# A nanobody against dethiobiotin synthetase BioD

A tryptophan on one of the target's helices is the landmark of this site, which also includes a pair of phenylalanines in a loop and an acidic stretch of helix. The target is the ATP-dependent dethiobiotin synthetase BioD from Hydrogenophaga sp., and the binder is a nanobody (VHH). All structures and outcomes here are computed predictions, not measurements.

Target sequence: MPGSFFVLGEGECAHWAALALMACLREQGLRIAALMPLARDAQWRQGRWHSERVAQLQAASSFAFPATALCPWPQPDPTDPSQAATAQRHPPNPDELADSFAVLATWADLVVVDGAGDPEESLAPGLAIDDMVQALGLPVVVACENSDTSRRQAKAAVMRCRERGIPVIGWVVAGEPLGCTLSAPCLGQIPADELHDPARASRRIDASHLLGLLGVGGGVGVQDPGQARH

Starting nanobody: QVQLVESGGGLVRTGGSLRLSCAASGSNIRILSVKWYRQAPGLQREWIATIFFNGRTYYASSVEGRFTGSRENEETVYLYLNNLEPEDTAVYYCEVFILDTLDDYWGQGTQVTVSS

Computed backbone of the complex, before any changes:
């Protein structure tokens, strides 16, 4: 699906960058859905999984998609002992993720894939986030904040994408400017006090640059209701 | 308004077979995906199969090779349960995602009981 992309980065940084990018793209008149391969903040309540991160992606999406369409693998926070025994027995599967993506693509112009989490952590035996990136074959936007950990993980993500022939089309800075580059265009810098407000954060994204890199037309009337893009 | 009906459960002996159906009714119904779950007494609901509108299917390891999902049409999906064992005794539920409403729906469940 043209114009869709995967957001990688440490923990919350990737998640908030994904929300900012979604808000930016919606402001350009695009119909946006999110996909979160695995949520590790889910709680089992009243016979259903609930995740604040998934709820935020629902609210940022252009349609009222149900949580189960946006997140195939809700998981409890591994550090919360009250939820440890409720772990889901539906193992993550890259091919199943691709089919979940295709469902959202029926309605959306773009799907933003939220790759928040520890990129070194196994999602299942023999399965890492990079396998999900490979399965979707989407270009990557890297989210990074000005910390030693985030910079190391961002550089590692760029290197792994390069080794696999996956394009890194840009990066987003959360907080203070980095003292280095990631061999990709900077799409924006979001001040720390704006990061958790997607409407404000979206204004820090260079919308025209982003649309150009995604190969999506800009300006008035960019979305023609005629021929379906899906 | 969408109504979702599961059917096909019943009592069978070990080694027997059943066909469950998950049918959506209403105006302009197009199922995009169906997930099958089961819940045995005192246990959590367990995912067992996913069937997508493109015909692709995925199974939990506990049922793979014994259970087969198939899409009959845009409104109906089947789950064939073969070589049933007492451990398969549960209430079986389907959850459907419908294109036309962009929403998930659950059935009331159908009981499968496998006797020794």
């Amino acid at each position: 699906m043209p114009g869709s992309f995967f957001v990688l980065g440490e923990g919350e940084c990737a998640h908030w960058a994904a929300l900012a990018l979604m808000a930016c793209l919606r402001e350009q008149g695009l119909r946006i859905a999110a996909l979160m391969p695995l949520a590790r903040d889910a709680q089992w309540r009243q016979g259903r999984w609930h995740s604040e991160r998934v709820a935020q992606l629902q609210a940022a999406s252009s349609f009222a998609f149900p949580a189960t369409a946006l997140c195939p693998w809700p998981q409890p926070d591994p550090t919360d002992p009250s939820q440890a025994a409720t772990a889901q027995r539906h193992p993550p599967n890259p091919d199943e993720l691709a089919d979940s993506f295709a469902v959202l693509a029926t309605w959306a112009d773009l799907v933003v894939v939220d790759g928040a989490g520890d990129p070194e952590e196994s999602l299942a035996p023999g399965l890492a986030i990079d396998d999900m990136v490979q399965a979707l074959g989407l270009p990557v936007v890297v989210a990074c904040e000005n910390s030693d950990t985030s910079r190391r993980q961002a550089k590692a993500a760029v290197m792994r994408c390069r080794e696999r022939g996956i394009p890194v089309i840009g990066w987003v800075v959360a907080g203070e400017p980095l003292g280095c580059t990631l061999s990709a265009p900077c799409l924006g810098q979001i001040p720390a006090d704006e990061l958790h407000d997607p409407a404000r954060a979206s204004r820090r994204i260079d919308a025209s640059h982003l649309l150009g890199l995604l190969g999506v037309g800009g300006g008035v009337g960019v979305q023609d209701p005629g021929q379906a893009r899906h | 308004q969408v109504q979702l009906v599961e059917s096909g459960g019943g009592l069978v002996r070990t080694g027997g077979s059943l066909r469950l159906s998950c049918a959506a009714s209403g105006s302009n119904i197009r199922i995009l995906s169906v997930k099958w779950y089961r819940q045995a007494p005192g246990l959590q609901r367990e995912w067992i199969a996913t069937i997508f509108f493109n015909g692709r299917t995925y199974y939990a390891s506990s049922v793979e090779g014994r259970f087969t999902g198939s899409r009959e049409n845009e409104e109906t999906v089947y789950l064939y349960l073969n070589n049933l064992e007492p451990e398969d005794t549960a209430v079986y539920y389907c959850e459907v995602f419908i294109l036309d409403t962009l929403d998930d729906y659950w059935g009331q469940g159908t009981q499968v009981t496998v006797s020794s």

Numbering is sequential along each chain and follows no antibody scheme. At the start, the binder's CDR2 lies against target residues D95 to V103, while CDR3 reaches target F63, F65 and the tryptophan, W107. Each design makes one replacement in the incumbent, the best design so far, and is compared with it.

## 1. L102->T

L102->T scores above the starting nanobody and becomes the incumbent. In CDR3, the leucine rests against target F63, F65 and W107, whereas the smaller, polar threonine touches target A64. Binder K35 gains a hydrogen bond to the backbone of target P72, and binder D104 stops packing against target P66. Giving up aromatic contacts does not explain a gain, though the loop may settle better with a shorter side chain.

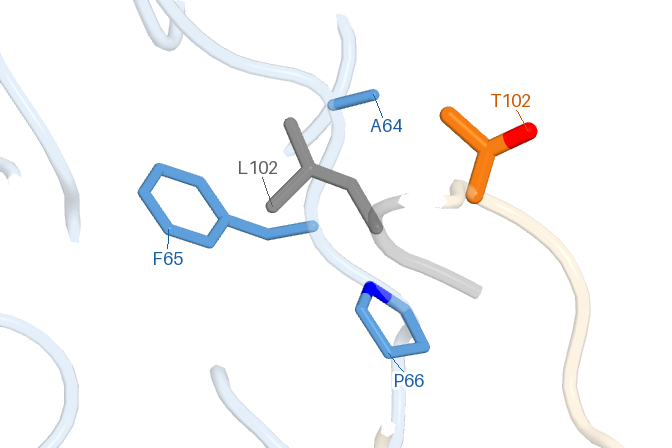
L102->T beside target A64, F65 and P66, with the old binder laid onto the new pose, the old side chain gray, the new one orange and target residues blue. Here and below, any dashes link polar atoms that lie close in one sampled model; the discussion ignores those that don't recur across predictions.

## 2. D103->N

With D103->N, the design scores about level with the incumbent and is not kept. Aspartate and asparagine both only graze target P66, so the charge at this CDR3 position seems to matter little.

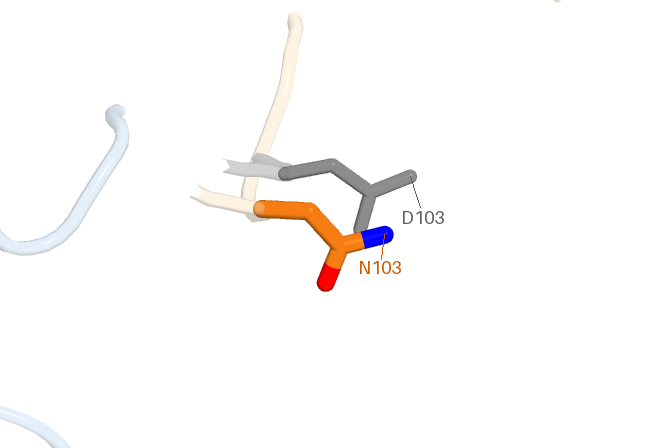
D103->N, with no target residue near enough to draw.

## 3. D100->G

D100->G scores above the incumbent and is carried forward. The CDR3 aspartate only brushes target A64, but glycine forms a backbone-to-backbone hydrogen bond with it. Glycine allows backbone angles that other residues resist, which may let the loop make this approach. Binder F97 loses its contact with target A69.

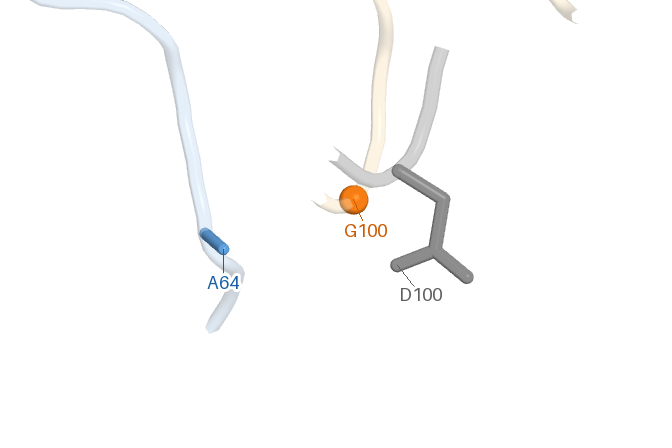
D100->G next to target A64.

## 4. L99->I

The L99->I design scores much the same as the incumbent, which stays. Either side chain at this CDR3 position packs against target F65 and W107, suggesting that these rings accept both hydrophobic shapes. Binder Q44 loses contact with target T86, at no evident cost.

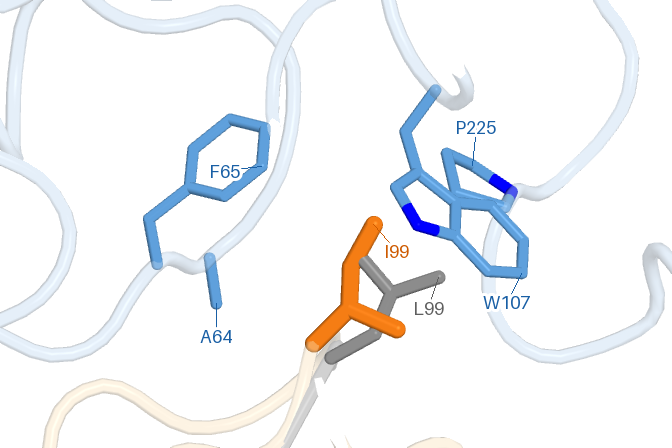
L99->I with target A64, F65, W107 and P225.

## 5. F52->L

F52->L scores far below the incumbent and is dropped. The CDR2 phenylalanine lies across target E96, D99, S100 and V103, while leucine reaches only D99. A broad, flat ring appears to cover this helix face in a way that a smaller branched chain cannot. A new hydrogen bond from binder K35 to target H90 does not compensate.

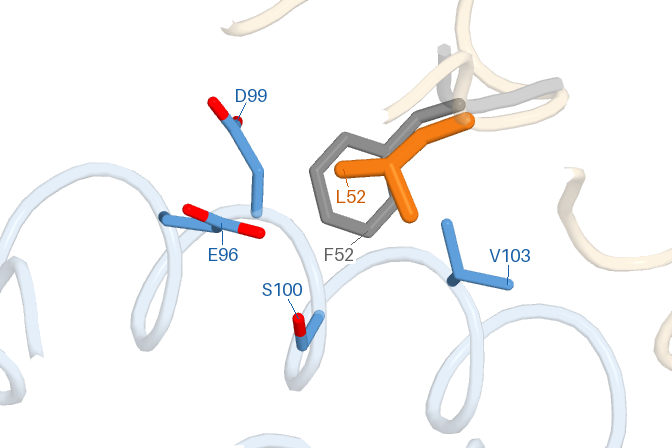
F52->L against target E96, D99, S100 and V103.

## 6. D104->Y

Replacement D104->Y scores below the incumbent and is set aside. The CDR3 aspartate hydrogen-bonds to target T68 and, through its backbone, to target R48. Tyrosine packs against both instead and hydrogen-bonds to the backbone of target W49. Binder K35 gains a bond to target H90, and binder Q44 leaves target T86. The original bonds from a compact acid, close to an arginine, probably suit this spot better than a bulky ring.

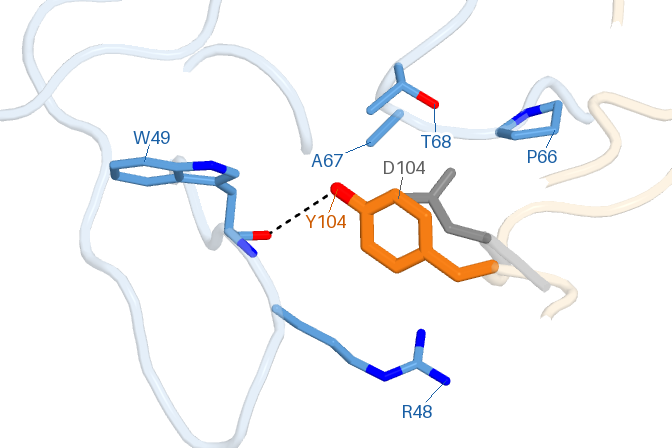
D104->Y among target R48, W49, P66, A67 and T68.

## 7. R56->N

R56->N scores on a par with the incumbent and is not adopted. In CDR2, arginine forms a salt bridge with target D99. Asparagine makes a neutral hydrogen bond there and still packs against it, while binder K35 gains a bond to target H90. A hydrogen-bond donor seems to be enough, with no need for positive charge.

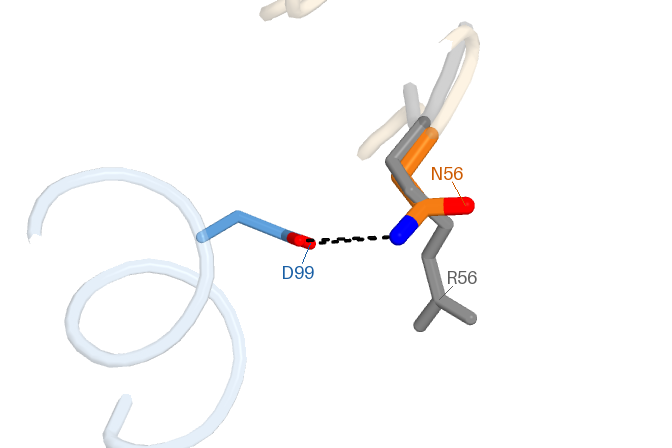
R56->N facing target D99.

## 8. G100->E

G100->E scores below the incumbent, so glycine stays. Glutamate has no lasting contact with the target, and the backbone bond to target A64 disappears, as does that from binder D104 to target R48. Both acids tried here fare worse than glycine, consistent with a turn that needs flexibility or room, although their charge could also contribute.

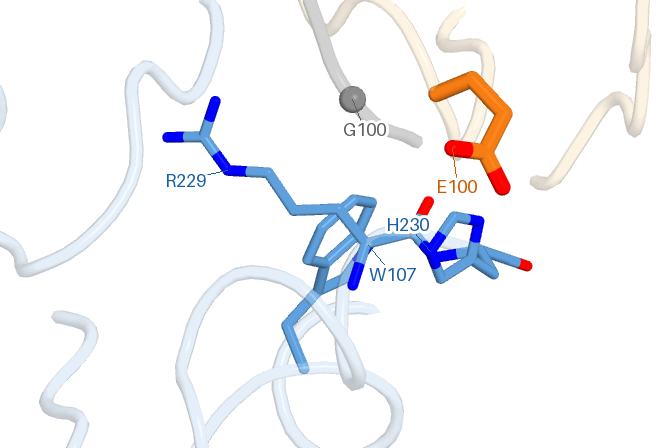
G100->E with target W107, R229 and H230, the old binder laid onto the new pose.

## 9. F97->L

The design with F97->L scores above the incumbent and takes its place. At this CDR3 position, phenylalanine packs against target P66 and T68. Leucine keeps both and adds A69, perhaps because it nests more easily among these small residues than a rigid ring does. In the framework, binder Q44 shifts its packing from target T86 to A85.

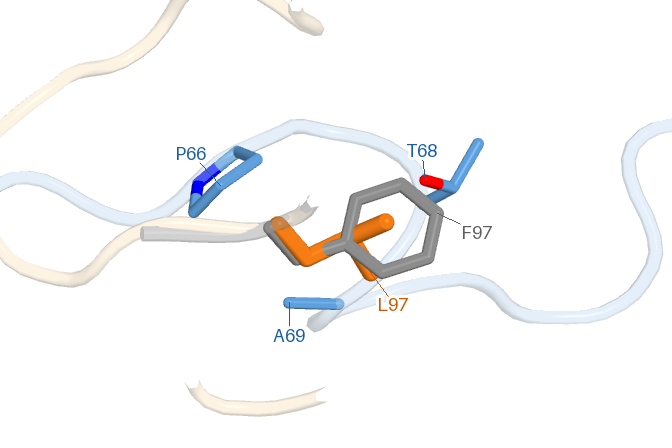
F97->L against target P66, T68 and A69.

## 10. L99->K

L99->K scores below the incumbent and is discarded. Leucine now contacts target F63, F65 and W107, of which lysine keeps only W107. Binder L32 and F53 pick up target W107 and V103 respectively, but binder R30 loses W107, and binder Q44 loses its packing and hydrogen bond with target A85. Since isoleucine is tolerated here, the aromatic patch seems to prefer a hydrophobic partner to a charged one.

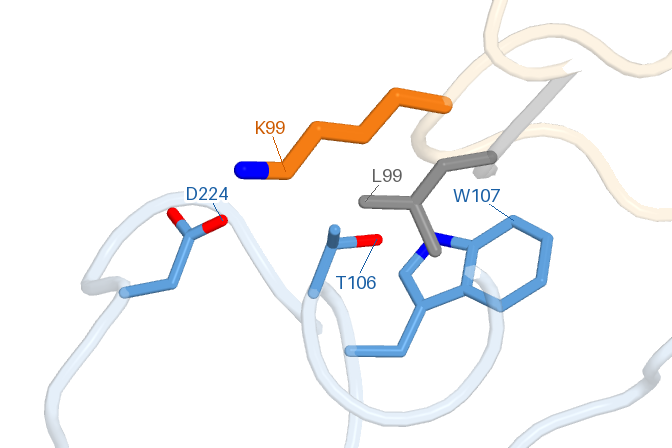
L99->K near target T106, W107 and D224, the old binder laid onto the new pose.

## 11. Y58->S

With Y58->S, the design scores far below the incumbent and is not retained. The CDR2 tyrosine packs along target D95, E96 and D99, and hydrogen-bonds to D99 and the backbone of D95. Serine only skims target N93 and E96: it has a hydroxyl but apparently lacks the reach to use it. Binder N54 also loses its bond to target D99 and binder Q44 its packing on target A85, while binder L32 gains target W107.

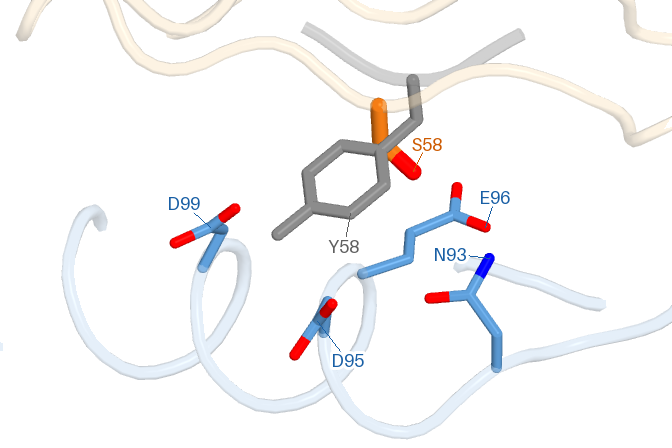
Y58->S with target N93, D95, E96 and D99.

## 12. L97->W

L97->W scores below the incumbent, and leucine remains. Tryptophan keeps target P66 and A69, gives up T68, and extends to F65, V103 and L104. Binder L32 gains target W107, and binder K35 gains target H90 and a bond to the backbone of target P72. However, binder E95 loses its hydrogen bond to target T68, and binder L99 comes off target F65. The large ring may displace its neighbours, which fits leucine outscoring both aromatics despite tryptophan's wider reach.

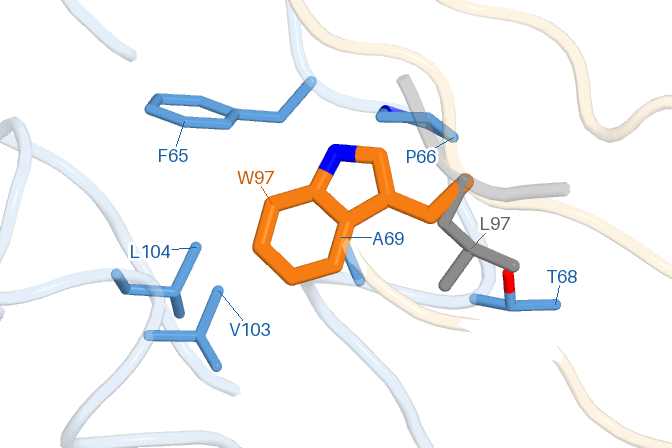
L97->W among target F65, P66, T68, A69, V103 and L104.

## 13. T101->I

Replacement T101->I scores below the incumbent and is left out. Both residues make only marginal contact with target A64, F65 and P66, so the contacts do not explain the drop. Threonine's polarity may simply suit this part of CDR3 better.

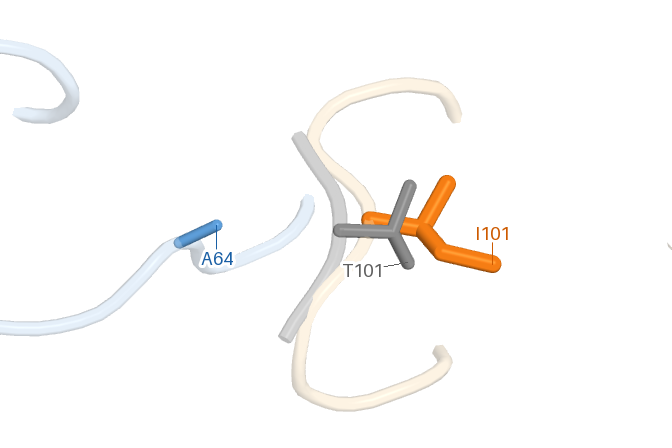
T101->I beside target A64.

## 14. R30->Q

R30->Q scores about even with the incumbent, which stands. Both CDR1 side chains lie against target W107, suggesting that this contact does not depend on charge. Binder T102 gains packing against target Q58, while binder Q44 loses it against target A85.

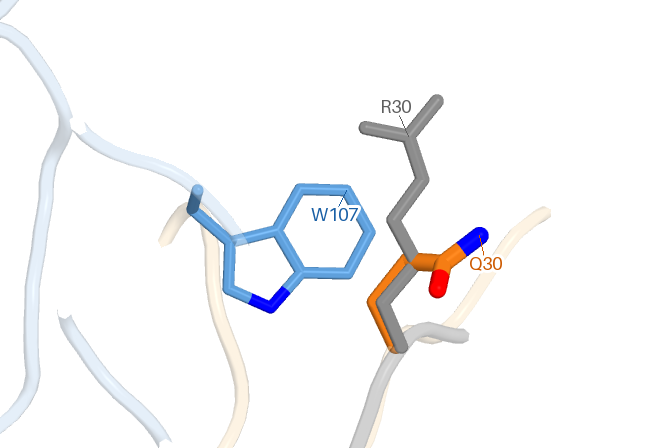
R30->Q against target W107.

## The resulting nanobody

The best design overall is design 9, which carries F97->L + D100->G + L102->T, all in CDR3. It scores far above the start, and its interface is predicted with confidence.

Final nanobody: QVQLVESGGGLVRTGGSLRLSCAASGSNIRILSVKWYRQAPGLQREWIATIFFNGRTYYASSVEGRFTGSRENEETVYLYLNNLEPEDTAVYYCEVLILGTTDDYWGQGTQVTVSS

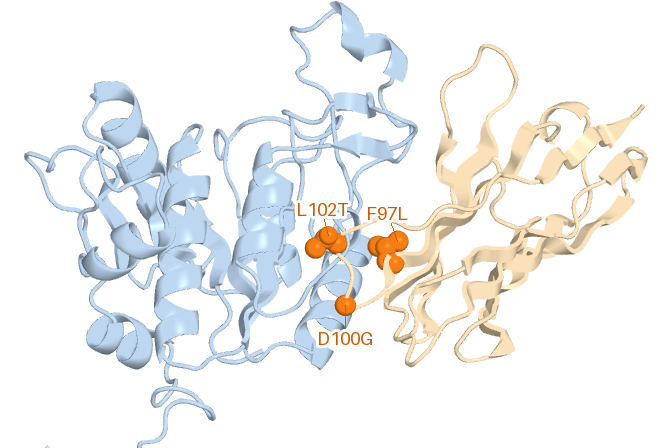
The final complex, with the target pale blue, the binder pale orange and the side chains that differ from the start as orange spheres.

## What this target wants

The predictions favor aromatic rings in CDR2 against the target helix from D95 to V103. Binder F52 covers its face, and binder Y58 both packs and hydrogen-bonds along it. Shrinking either brings the largest losses seen. At binder position 56, a neutral donor serves target D99 about as well as arginine.

In CDR3, they favor a medium aliphatic side chain at binder position 97 against target P66, T68 and A69, and leucine or isoleucine at 99 against target F65 and W107. Glycine at binder 100 and threonine at 102 suit the stretch beside target A64, with threonine also preferred at 101 and aspartate at 104. Binder positions 30 and 103 tolerate an amide in place of their charge.

Besides shrinking the CDR2 rings, the changes to avoid in the binder are aromatic bulk at 97 or 104, lysine at 99, an acid at 100 and isoleucine at 101. A larger side chain that touches more of the target is no guarantee of better predicted binding.